# Side-chain swaps in a minibinder against ribonuclease VapC

The target is the bacterial ribonuclease VapC.

Target sequence: MRVLIDTNIWLDIVLGREEFYDPAFAVLCECIDGDEEMCVAATTLKDVFYIVERLQGAEAAYGAVERMLELARVVAVDDLVCRRALDLERPDYEDGIIAAAAEADAVDLIVTRDEDAFAEAAARRLTPVQLMVECGWEVAAI

Starting binder sequence: NYKEIFEKIKKGLKDPEKFEEVKEDLYFLYDEMKKDLKKLSKEDKKIFKEILKYLFNIAAIEERLKKQ

Predicted complex (target, then binder):
């Protein structure tokens, strides 16, 4: 099963956002324990770098991207994906790119905090809490 | 064993004089465990997940140490 983790979930982990951290990190733990393949959109790497650099500096930003690349496979954002994105998730082109990249790679599941996001994507959409409930995983302080 | 190695690393991450050396040890331990990630025992996978927490937060850990 191919699981794409969206930009905000990665940021919840990297920035240590207390409200959202435990469920988001539990998603990573589930993918490590199971047979799930973690995926990340190429544009998500750029967004994470930009935000982390502004908040924590360049060394932290490179570190975050390095960890993400070690854990997840990058799904491509090429010309076809960029053009397809114009038709998805309007008016949010960034979400459109993620949806189009997930479609092109045959991603099975998109993990996002926004239950209404990615409605036009072929993949299932779950929040971190919803995924952990389906897997029987307790959301606990790790 | 991985647990003992990681416990020593965690202690060193609290010491400003040892931090840089021990940070390199943490990355080395992470890389070694990752090579056989699927074959790790349940106990060792738990250690790996905790290492990930430290690696994602390493910049914040270093910053707090400099403020002491």
């Amino acid at each position: 099963m191919r699981v794409l983790i969206d930009t905000n979930i990665w940021l919840d982990i990297v920035l240590g956002r207390e409200e959202f951290y435990d469920p988001a990190f539990a998603v990573l733990c589930e993918c490590i324990d199971g047979d799930e393949e973690m995926c990340v959109a190429a544009t998500t790497l750029k967004d994470v770098f930009y935000i982390v650099e502004r908040l924590q500096g360049a060394e932290a930003a490179y570190g975050a991207v390095e960890r993400m690349l070690e854990l997840a496979r990058v799904v491509a954002v090429d010309d076809l994906v960029c053009r397809r994105a114009l038709d998805l998730e309007r008016p949010d082109y960034e979400d459109g790119i993620i949806a189009a990249a997930a479609e092109a790679d045959a991603v099975d599941l998109i993990v996002t905090r926004d239950e209404d996001a990615f409605a036009e994507a072929a993949a299932r959409r779950l929040t971190p809490v919803q995924l952990m409930v389906e897997c029987g995983w307790e959301v606990a302080a790790i | 064993n991985y647990k003992e190695i990681f416990e020593k690393i965690k202690k060193g991450l609290k010491d400003p004089e040892k931090f840089e050396e021990v940070k390199e040890d943490l990355y080395f331990l992470y890389d070694e465990m990752k090579k056989d990630l699927k074959k790790l025992s349940k106990e060792d996978k738990k250690i790996f997940k905790e290492i990930l927490k430290y690696l994602f937060n390493i910049a914040a850990i270093e910053e707090r140490l400099k403020k002491q």

Every structure here, and every judgment that a swap strengthens, weakens or preserves binding, is computed rather than measured.

## L37W

Binder Leu37 sits in a loop and rests against the target's Ile32. With tryptophan there, predicted affinity appears lower than that of the starting design, which remains our reference.

The variant cannot be placed reliably on the target, so there are no new contacts to read. The indole may be hard to fit where the leucine lies, but that is a guess.

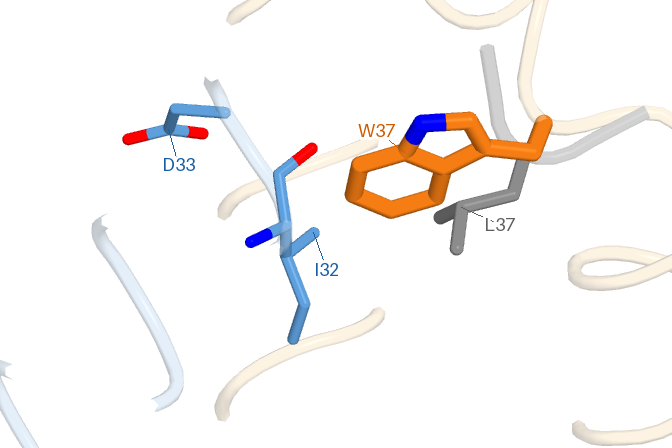
L37W laid onto the earlier design's pose near target Ile32 and Asp33, with the old side chain gray, the new one orange and target residues blue. Here and below, any dashes link polar atoms that lie close in one sampled model; the text counts only contacts that most of the models share.

## Y30L and K53Y

Tyr30, on the binder's second helix, lies against target Glu70 and hydrogen-bonds to it. Lys53, on the third helix, runs along target Tyr21 and Phe25. Carrying both swaps, the binder is predicted to bind worse than the reference, and neither is kept.

Leu30 only grazes target Arg67 and Glu70, while Tyr53 holds Phe25 but leaves Tyr21. Contacts gained elsewhere, such as binder Phe56 with target Leu28, apparently do not compensate. Either swap could be responsible.

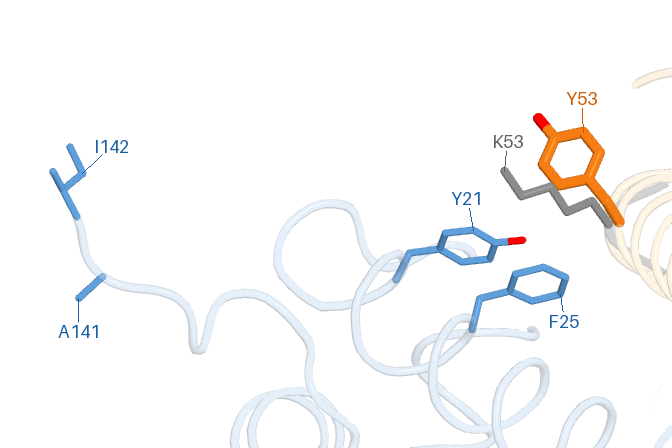
K53Y with target Tyr21, Phe25, Ala141 and Ile142.

## A59S

Ala59, on the binder's third helix, meets the target's Ala60. With serine in its place, the binder is expected to track the reference closely, and the alanine stays.

Ser59 just brushes the same target residue, and its hydroxyl finds no hydrogen-bond partner across the interface. A small polar group seems tolerated here without adding anything.

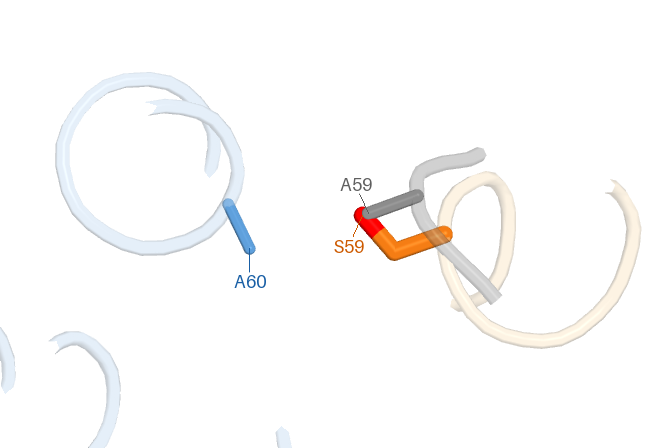
A59S beside target Ala60.

## F48M and A59V

Both positions lie on the binder's third helix, Phe48 against target Ile32 and Ala59 against target Ala60. The double variant's modelled affinity comes out below that of the reference, which stands.

No dependable bound arrangement emerges to explain this. Trading a rigid ring for flexible methionine could loosen the packing, and beta-branched valine suits a helix less well than alanine, but the two effects cannot be separated.

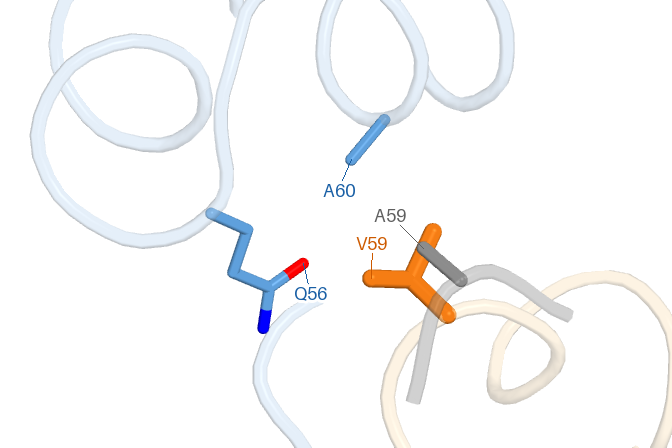
A59V with target Gln56 and Ala60.

## K53R and A60R

Binder Lys53 lies across target Tyr21 and Phe25, whereas the binder's own Ala60, two turns along the third helix, has no lasting contact. With arginine at both positions, the binder is computed to bind better, and this variant becomes the reference.

Arg53 keeps both aromatic partners. Arg60 reaches target Leu15 and hydrogen-bonds to the backbone of Val14 and Leu15, and binder Phe56 picks up target Leu28. A guanidinium group is well suited to backbone carbonyls exposed at the end of a helix, which makes an attractive explanation, although neither swap is tested alone.

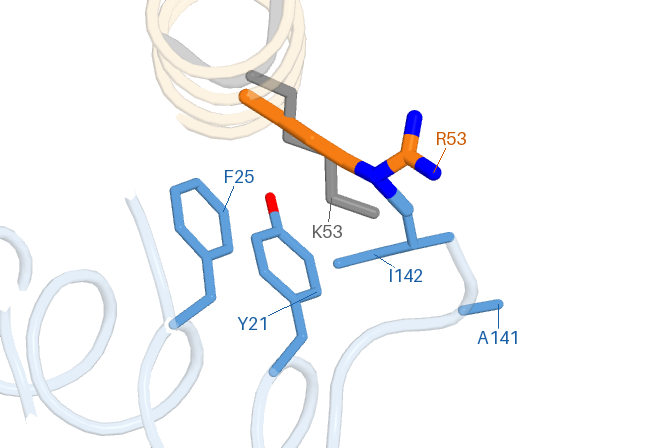
K53R with target Tyr21, Phe25, Ala141 and Ile142.

## R53L

Leucine now replaces the binder's new Arg53, which rests on target Tyr21 and Phe25. As long as R53L is included, the binder is expected to underperform the reference, so arginine stays.

Leu53 still touches both rings, though binder Leu37 loses target Ile32 some distance away. The local contacts do not explain the drop. They suggest that hydrophobic contact is not all this position supplies, and that length or positive charge may matter.

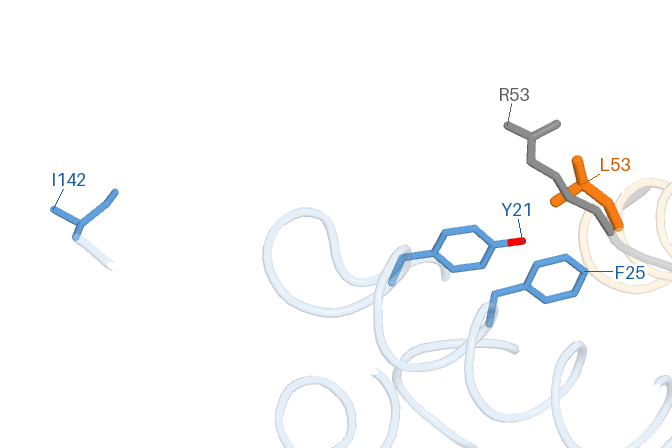
R53L with target Tyr21, Phe25 and Ile142.

## Y30F and K39S

Binder Tyr30 leans on target Glu70 and hydrogen-bonds to it, while the binder's loop residue Lys39 has no consistent partner. This variant's predicted affinity seems about the same as the reference's, and the swaps are not carried forward.

Phe30 keeps the contact with Glu70 without the hydrogen bond, and Ser39 stays off the target. Unless the two effects cancel, both the hydroxyl and the lysine look dispensable.

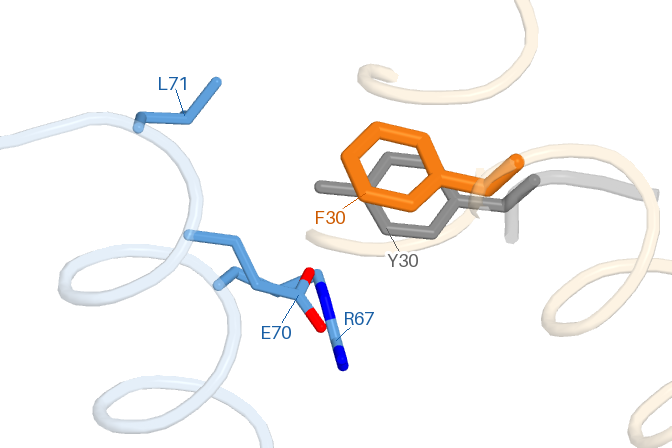
Y30F with target Arg67, Glu70 and Leu71.

## R53L and N57Y

On the binder's third helix, Arg53 covers target Tyr21 and Phe25, and Asn57, a turn later, only skims Tyr21. Carrying leucine and tyrosine there, the binder is predicted to bind far worse than the reference, and the pair is dropped.

The complex is too uncertain for its contacts to be trusted. Since R53L alone costs less, Tyr57 probably adds a penalty in this background, perhaps by crowding the surface around target Tyr21.

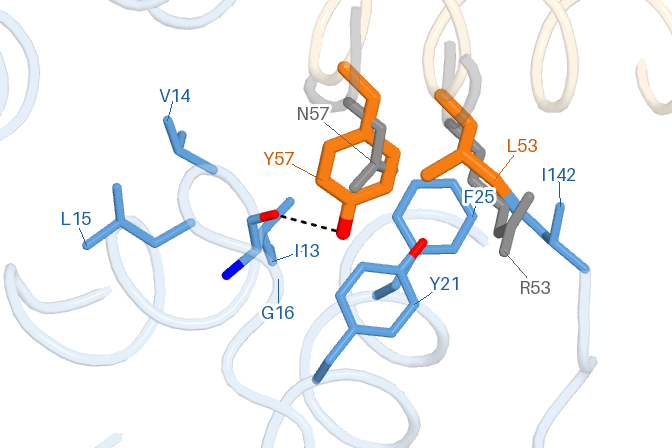
R53L and N57Y with target Ile13 to Gly16, Tyr21 and Phe25.

## Y30F

On its own, this swap removes only the hydroxyl from binder Tyr30, the hydrogen-bond partner of target Glu70. With Y30F included, the binder is expected to stay level with the reference, which keeps its tyrosine.

The ring still lies against Glu70, and binder Arg53 gains a hydrogen bond to the backbone of target Ile142. The likely reading is that the tyrosine's bond is worth little, as is common where water can stand in.

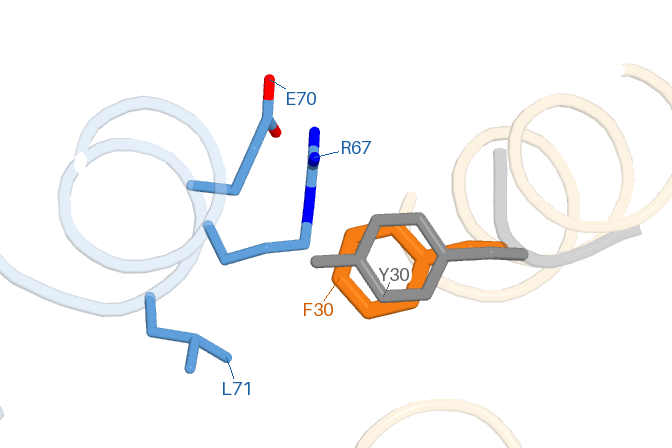
Y30F beside target Arg67, Glu70 and Leu71.

## F48L and F56L

Binder Phe48 touches target Ile32. Phe56, also on the third helix, nestles among target Ile13, Val14, Leu28, Arg67 and Leu71. With both turned to leucine, computed affinity falls far below the reference's, and both rings are retained.

There is no trustworthy model of this complex. Phe56 bridges several target helices, and a smaller leucine would plausibly underfill the space between them, but F48L may share the blame.

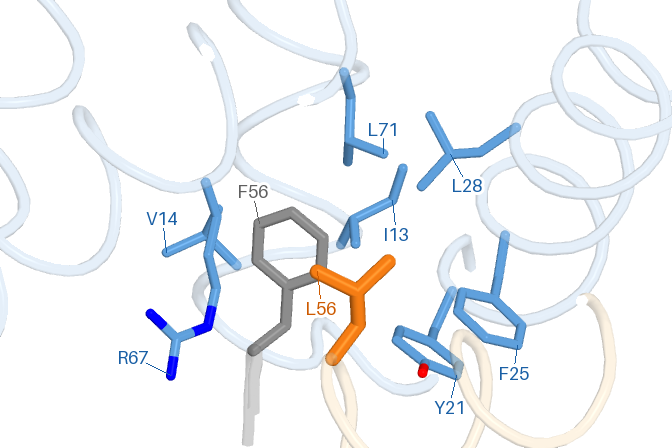
F56L among target Ile13, Val14, Leu28, Arg67 and Leu71.

## K49L and A59E

Lys49, on the binder's third helix, lies along target Cys29 and Ile32 and forms a salt bridge with Asp33. Binder Ala59 lightly touches target Gln56 and Ala60. Carrying these swaps, the binder is modelled as binding far worse, and the reference is unchanged.

Leu49 contacts target Phe25, Cys29 and Ile32 but cannot pair with Asp33. The binder's new Glu59 presses against the target's Glu59 and Ala60, and binder Arg60 loses its hydrogen bond to target Leu15. A broken ion pair and two neighbouring acids could each contribute.

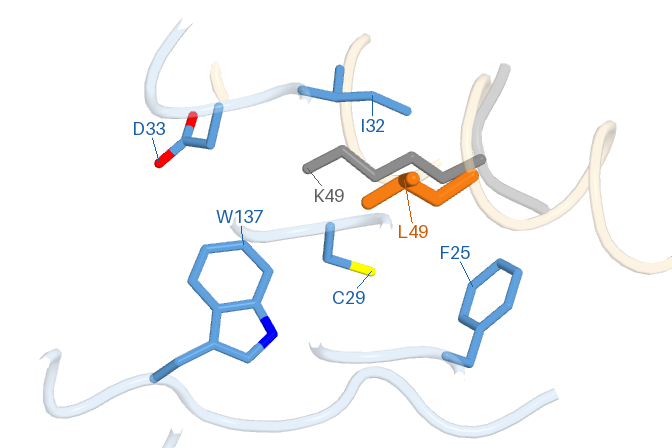
K49L with target Phe25, Cys29, Ile32 and Asp33.

## R53V and F56W

Binder Arg53 spans target Tyr21 and Phe25, next to Phe56 in the hollow lined by target Ile13, Val14, Leu28, Arg67 and Leu71. With valine and tryptophan in place, the binder is expected to fall short of the reference, and neither is adopted.

Val53 reaches only Phe25. Trp56 gains target Ala64 but gives up Leu28 and Leu71, and binder Arg60 loses its backbone hydrogen bonds to the target. The larger ring may seat differently and shift the helix, although removing Arg53 could account for the loss too.

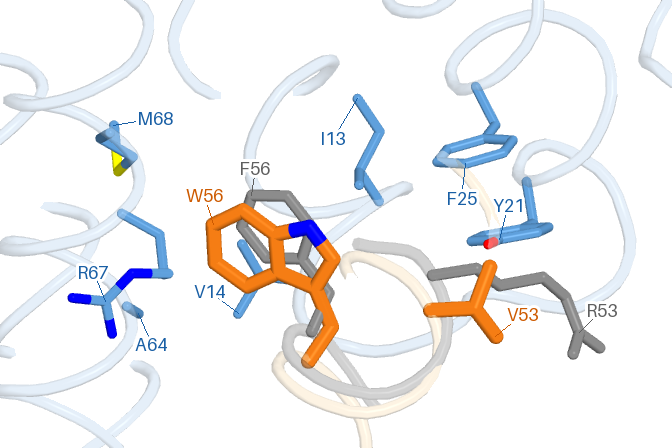
F56W and R53V with target Ile13, Val14, Tyr21, Phe25, Ala64 and Arg67.

## Y30F and N57E

Binder Tyr30 hydrogen-bonds to target Glu70, and binder Asn57 makes glancing contact with target Tyr21. Seemingly, this variant's predicted affinity matches that of the reference, which stays as it is.

Phe30 again rests on Glu70, and Glu57 forms a hydrogen bond with Tyr21. Because Y30F alone is neutral, N57E appears roughly neutral too. The new bond may only repay the cost of stripping water from the carboxylate.

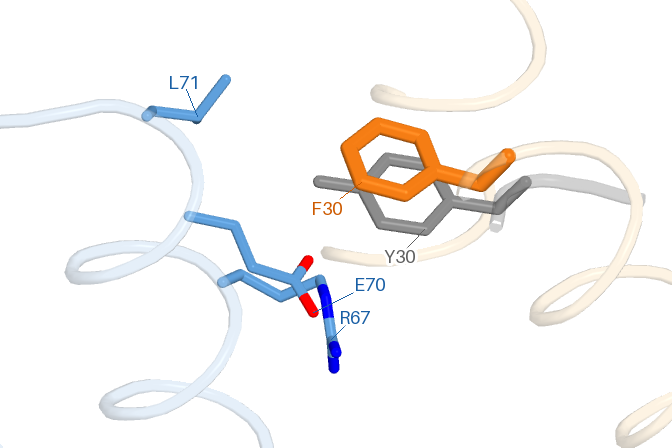
Y30F near target Arg67, Glu70 and Leu71.

## Y27K

Tyr27, on the binder's second helix, lies against target Arg67. Carrying lysine there, the binder is predicted to bind better than the reference, and Y27K is carried forward.

Lys27 still touches Arg67 and now forms salt bridges with target Glu66 and Glu70. It does bring a positive charge close to the arginine, but the flanking acids presumably outweigh that repulsion. As the only change, this swap can take the credit.

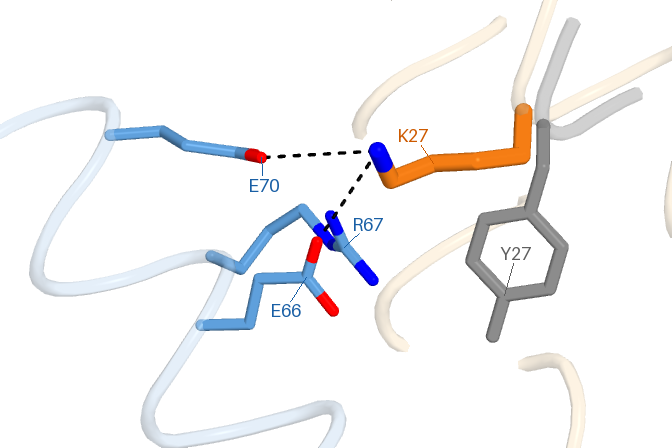
Y27K with target Glu66, Arg67 and Glu70.

## Y30E and L55I

Binder Tyr30 sits on target Glu70, and Leu55, on the binder's third helix, sits on target Arg67. As long as both swaps are included, the binder is expected to trail the reference by a wide margin, so they are discarded.

Glu30 pairs with Arg67 but lies close to the like-charged Glu70, while Ile55 keeps its contact with Arg67. Binder Lys23 and Lys27 lose their salt bridges to target Glu59 and Glu66, respectively. The added acid may upset the surrounding charge network, though a cost from the beta-branched isoleucine cannot be excluded.

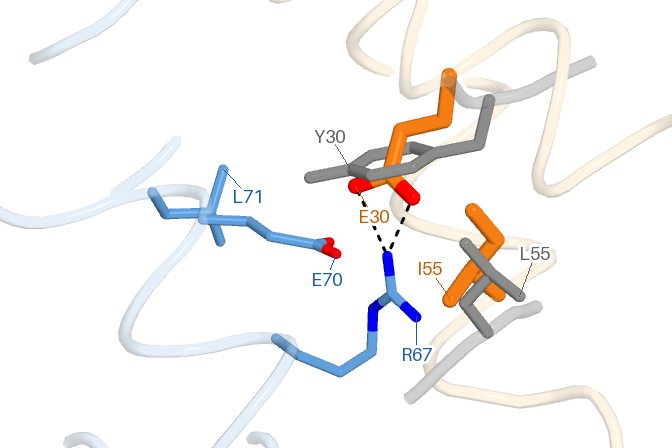
Y30E and L55I with target Arg67, Glu70 and Leu71.

## L37Y

In the binder's loop, Leu37 touches target Ile32. The L37Y variant's computed affinity is higher than the reference's, making it the new reference.

Tyr37 preserves the Ile32 contact and adds a hydrogen bond to target Asp33, while binder Ala59 settles against target Gln56. Tryptophan fared worse here in the starting design, so aromatic bulk alone is an unlikely explanation. A slimmer ring tipped with a hydroxyl seems to match a hydrophobic residue with an acid beside it.

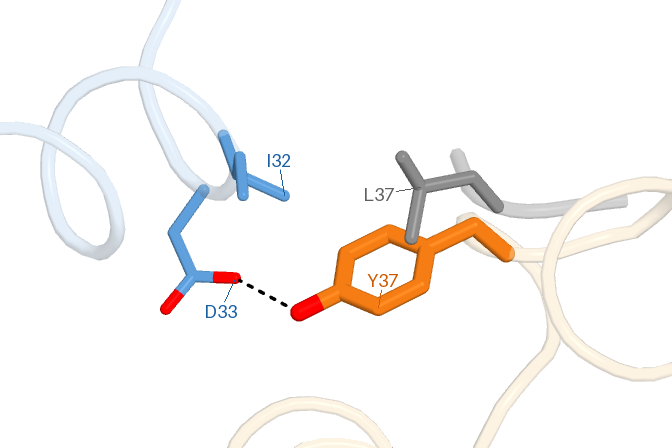
L37Y with target Ile32 and Asp33.

## K34L and A59P

Lys34, on the binder's second helix, contacts target Glu70 and hydrogen-bonds to its backbone. Binder Ala59 rests on target Gln56. With leucine and proline substituted, the binder is modelled as binding better, and both swaps enter the reference.

Leu34 hardly reaches Glu70, whereas Pro59 fits against target Gln56 and Ala60. Binder Phe56 exchanges target Leu71 for Phe25. Proline usually strains a helix, but here its compact ring may improve the fit. The contacts give only a partial explanation, and neither swap can be credited alone.

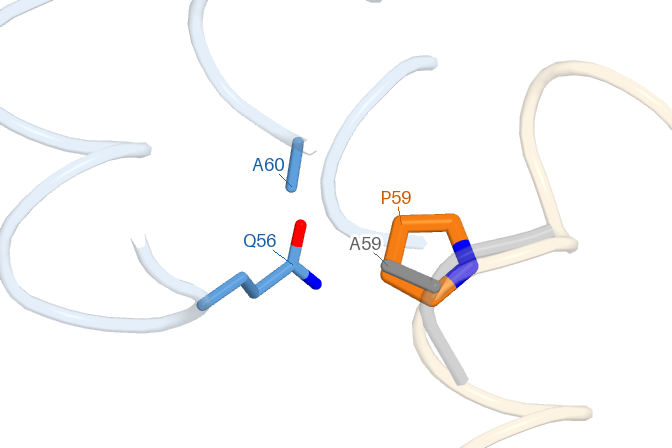
A59P with target Gln56 and Ala60.

## K23V and K49I

Lys23, on the binder's second helix, forms a salt bridge with target Glu59. Binder Lys49 forms one with target Asp33 and touches Cys29. With both lysines replaced, the binder is expected to underperform the reference badly, so they stay.

Val23 has no stable partner, and Ile49 lies against target Phe25 and Cys29. Binder Lys45 takes over the pairing with Asp33, but binder Lys27 loses target Glu66 and Arg67. Hydrophobic contact seems a poor substitute for these ion pairs, though each swap's share is unknown.

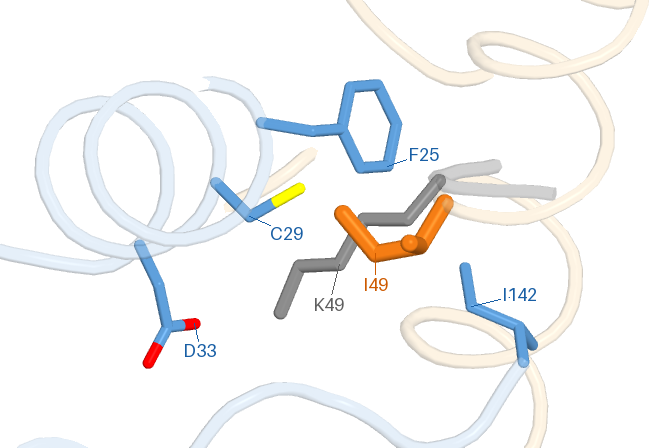
K49I with target Phe25, Cys29, Asp33 and Ile142.

## F56Y

Binder Phe56 is now surrounded by target Ile13, Val14, Phe25, Leu28 and Arg67. The tyrosine variant's predicted affinity appears lower than that of the reference, and phenylalanine is kept.

Tyr56 retains these neighbours except Leu28, and gains no hydrogen bond to the target. The hydroxyl probably sits poorly in a largely nonpolar hollow and keeps the ring from seating fully.

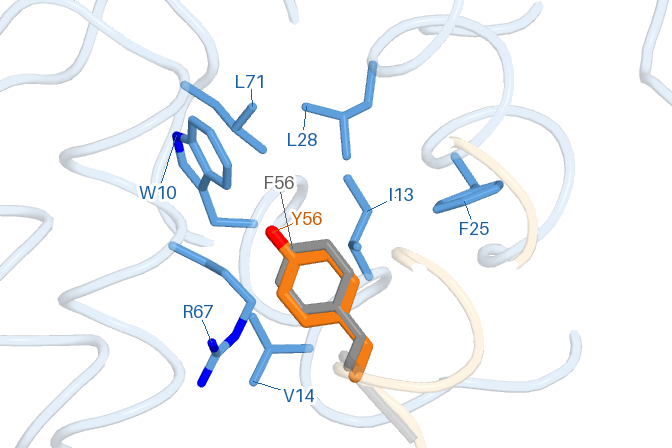
F56Y among target Ile13, Val14, Phe25, Leu28 and Arg67.

## The design with Y27K, K34L, L37Y, K53R, A59P and A60R

The best design of the run carries these six swaps. It is predicted to bind far better than the starting design, and its interface is modelled with confidence.

Final binder sequence: NYKEIFEKIKKGLKDPEKFEEVKEDLKFLYDEMLKDYKKLSKEDKKIFKEILRYLFNIPRIEERLKKQ

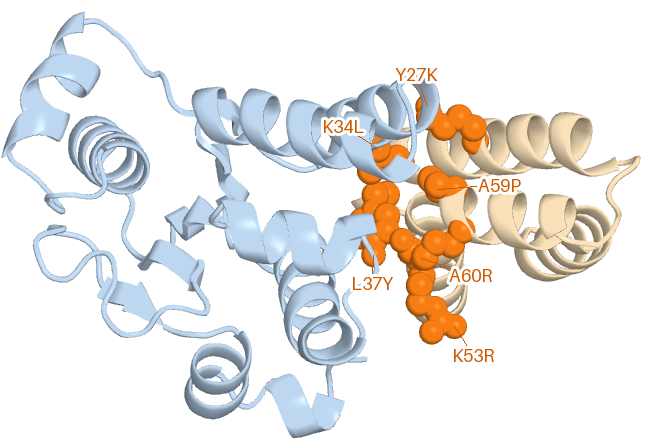
The whole final complex, with the target pale blue, the binder pale orange and side chains that differ from the start as orange spheres.

## What VapC wants from a binder

The predictions favor a hydrophobic centre supplied by the binder's third helix. Phe56 fills the hollow formed by target Ile13, Val14, Phe25, Leu28 and Arg67, with binder Leu52 and Leu55 alongside. Phenylalanine looks the best fit: tyrosine is worse by itself, and leucine and tryptophan each appear in losing pairs.

Around that centre, they favor long, positively charged side chains. Binder Lys23 pairs with target Glu59, Lys27 with Glu66 and Glu70, and Lys49 with Asp33, although only Lys27's benefit is isolated. Binder Arg53 covers target Tyr21 and Phe25, and binder Arg60 reaches the backbone of target Val14 and Leu15.

At binder position 37 they favor tyrosine, which engages both target Ile32 and Asp33. Position 30 does equally well with tyrosine or phenylalanine against target Glu70. Position 59 accepts compact residues, with alanine and serine equivalent and proline favored together with Leu34.

The predictions argue against tryptophan at binder position 37, hydrophobic replacements for Arg53, and probably tyrosine at 57. On the evidence of paired swaps, they also disfavor making Lys23 or Lys49 hydrophobic, or placing acids at binder positions 30 and 59, where they face the target's own glutamates.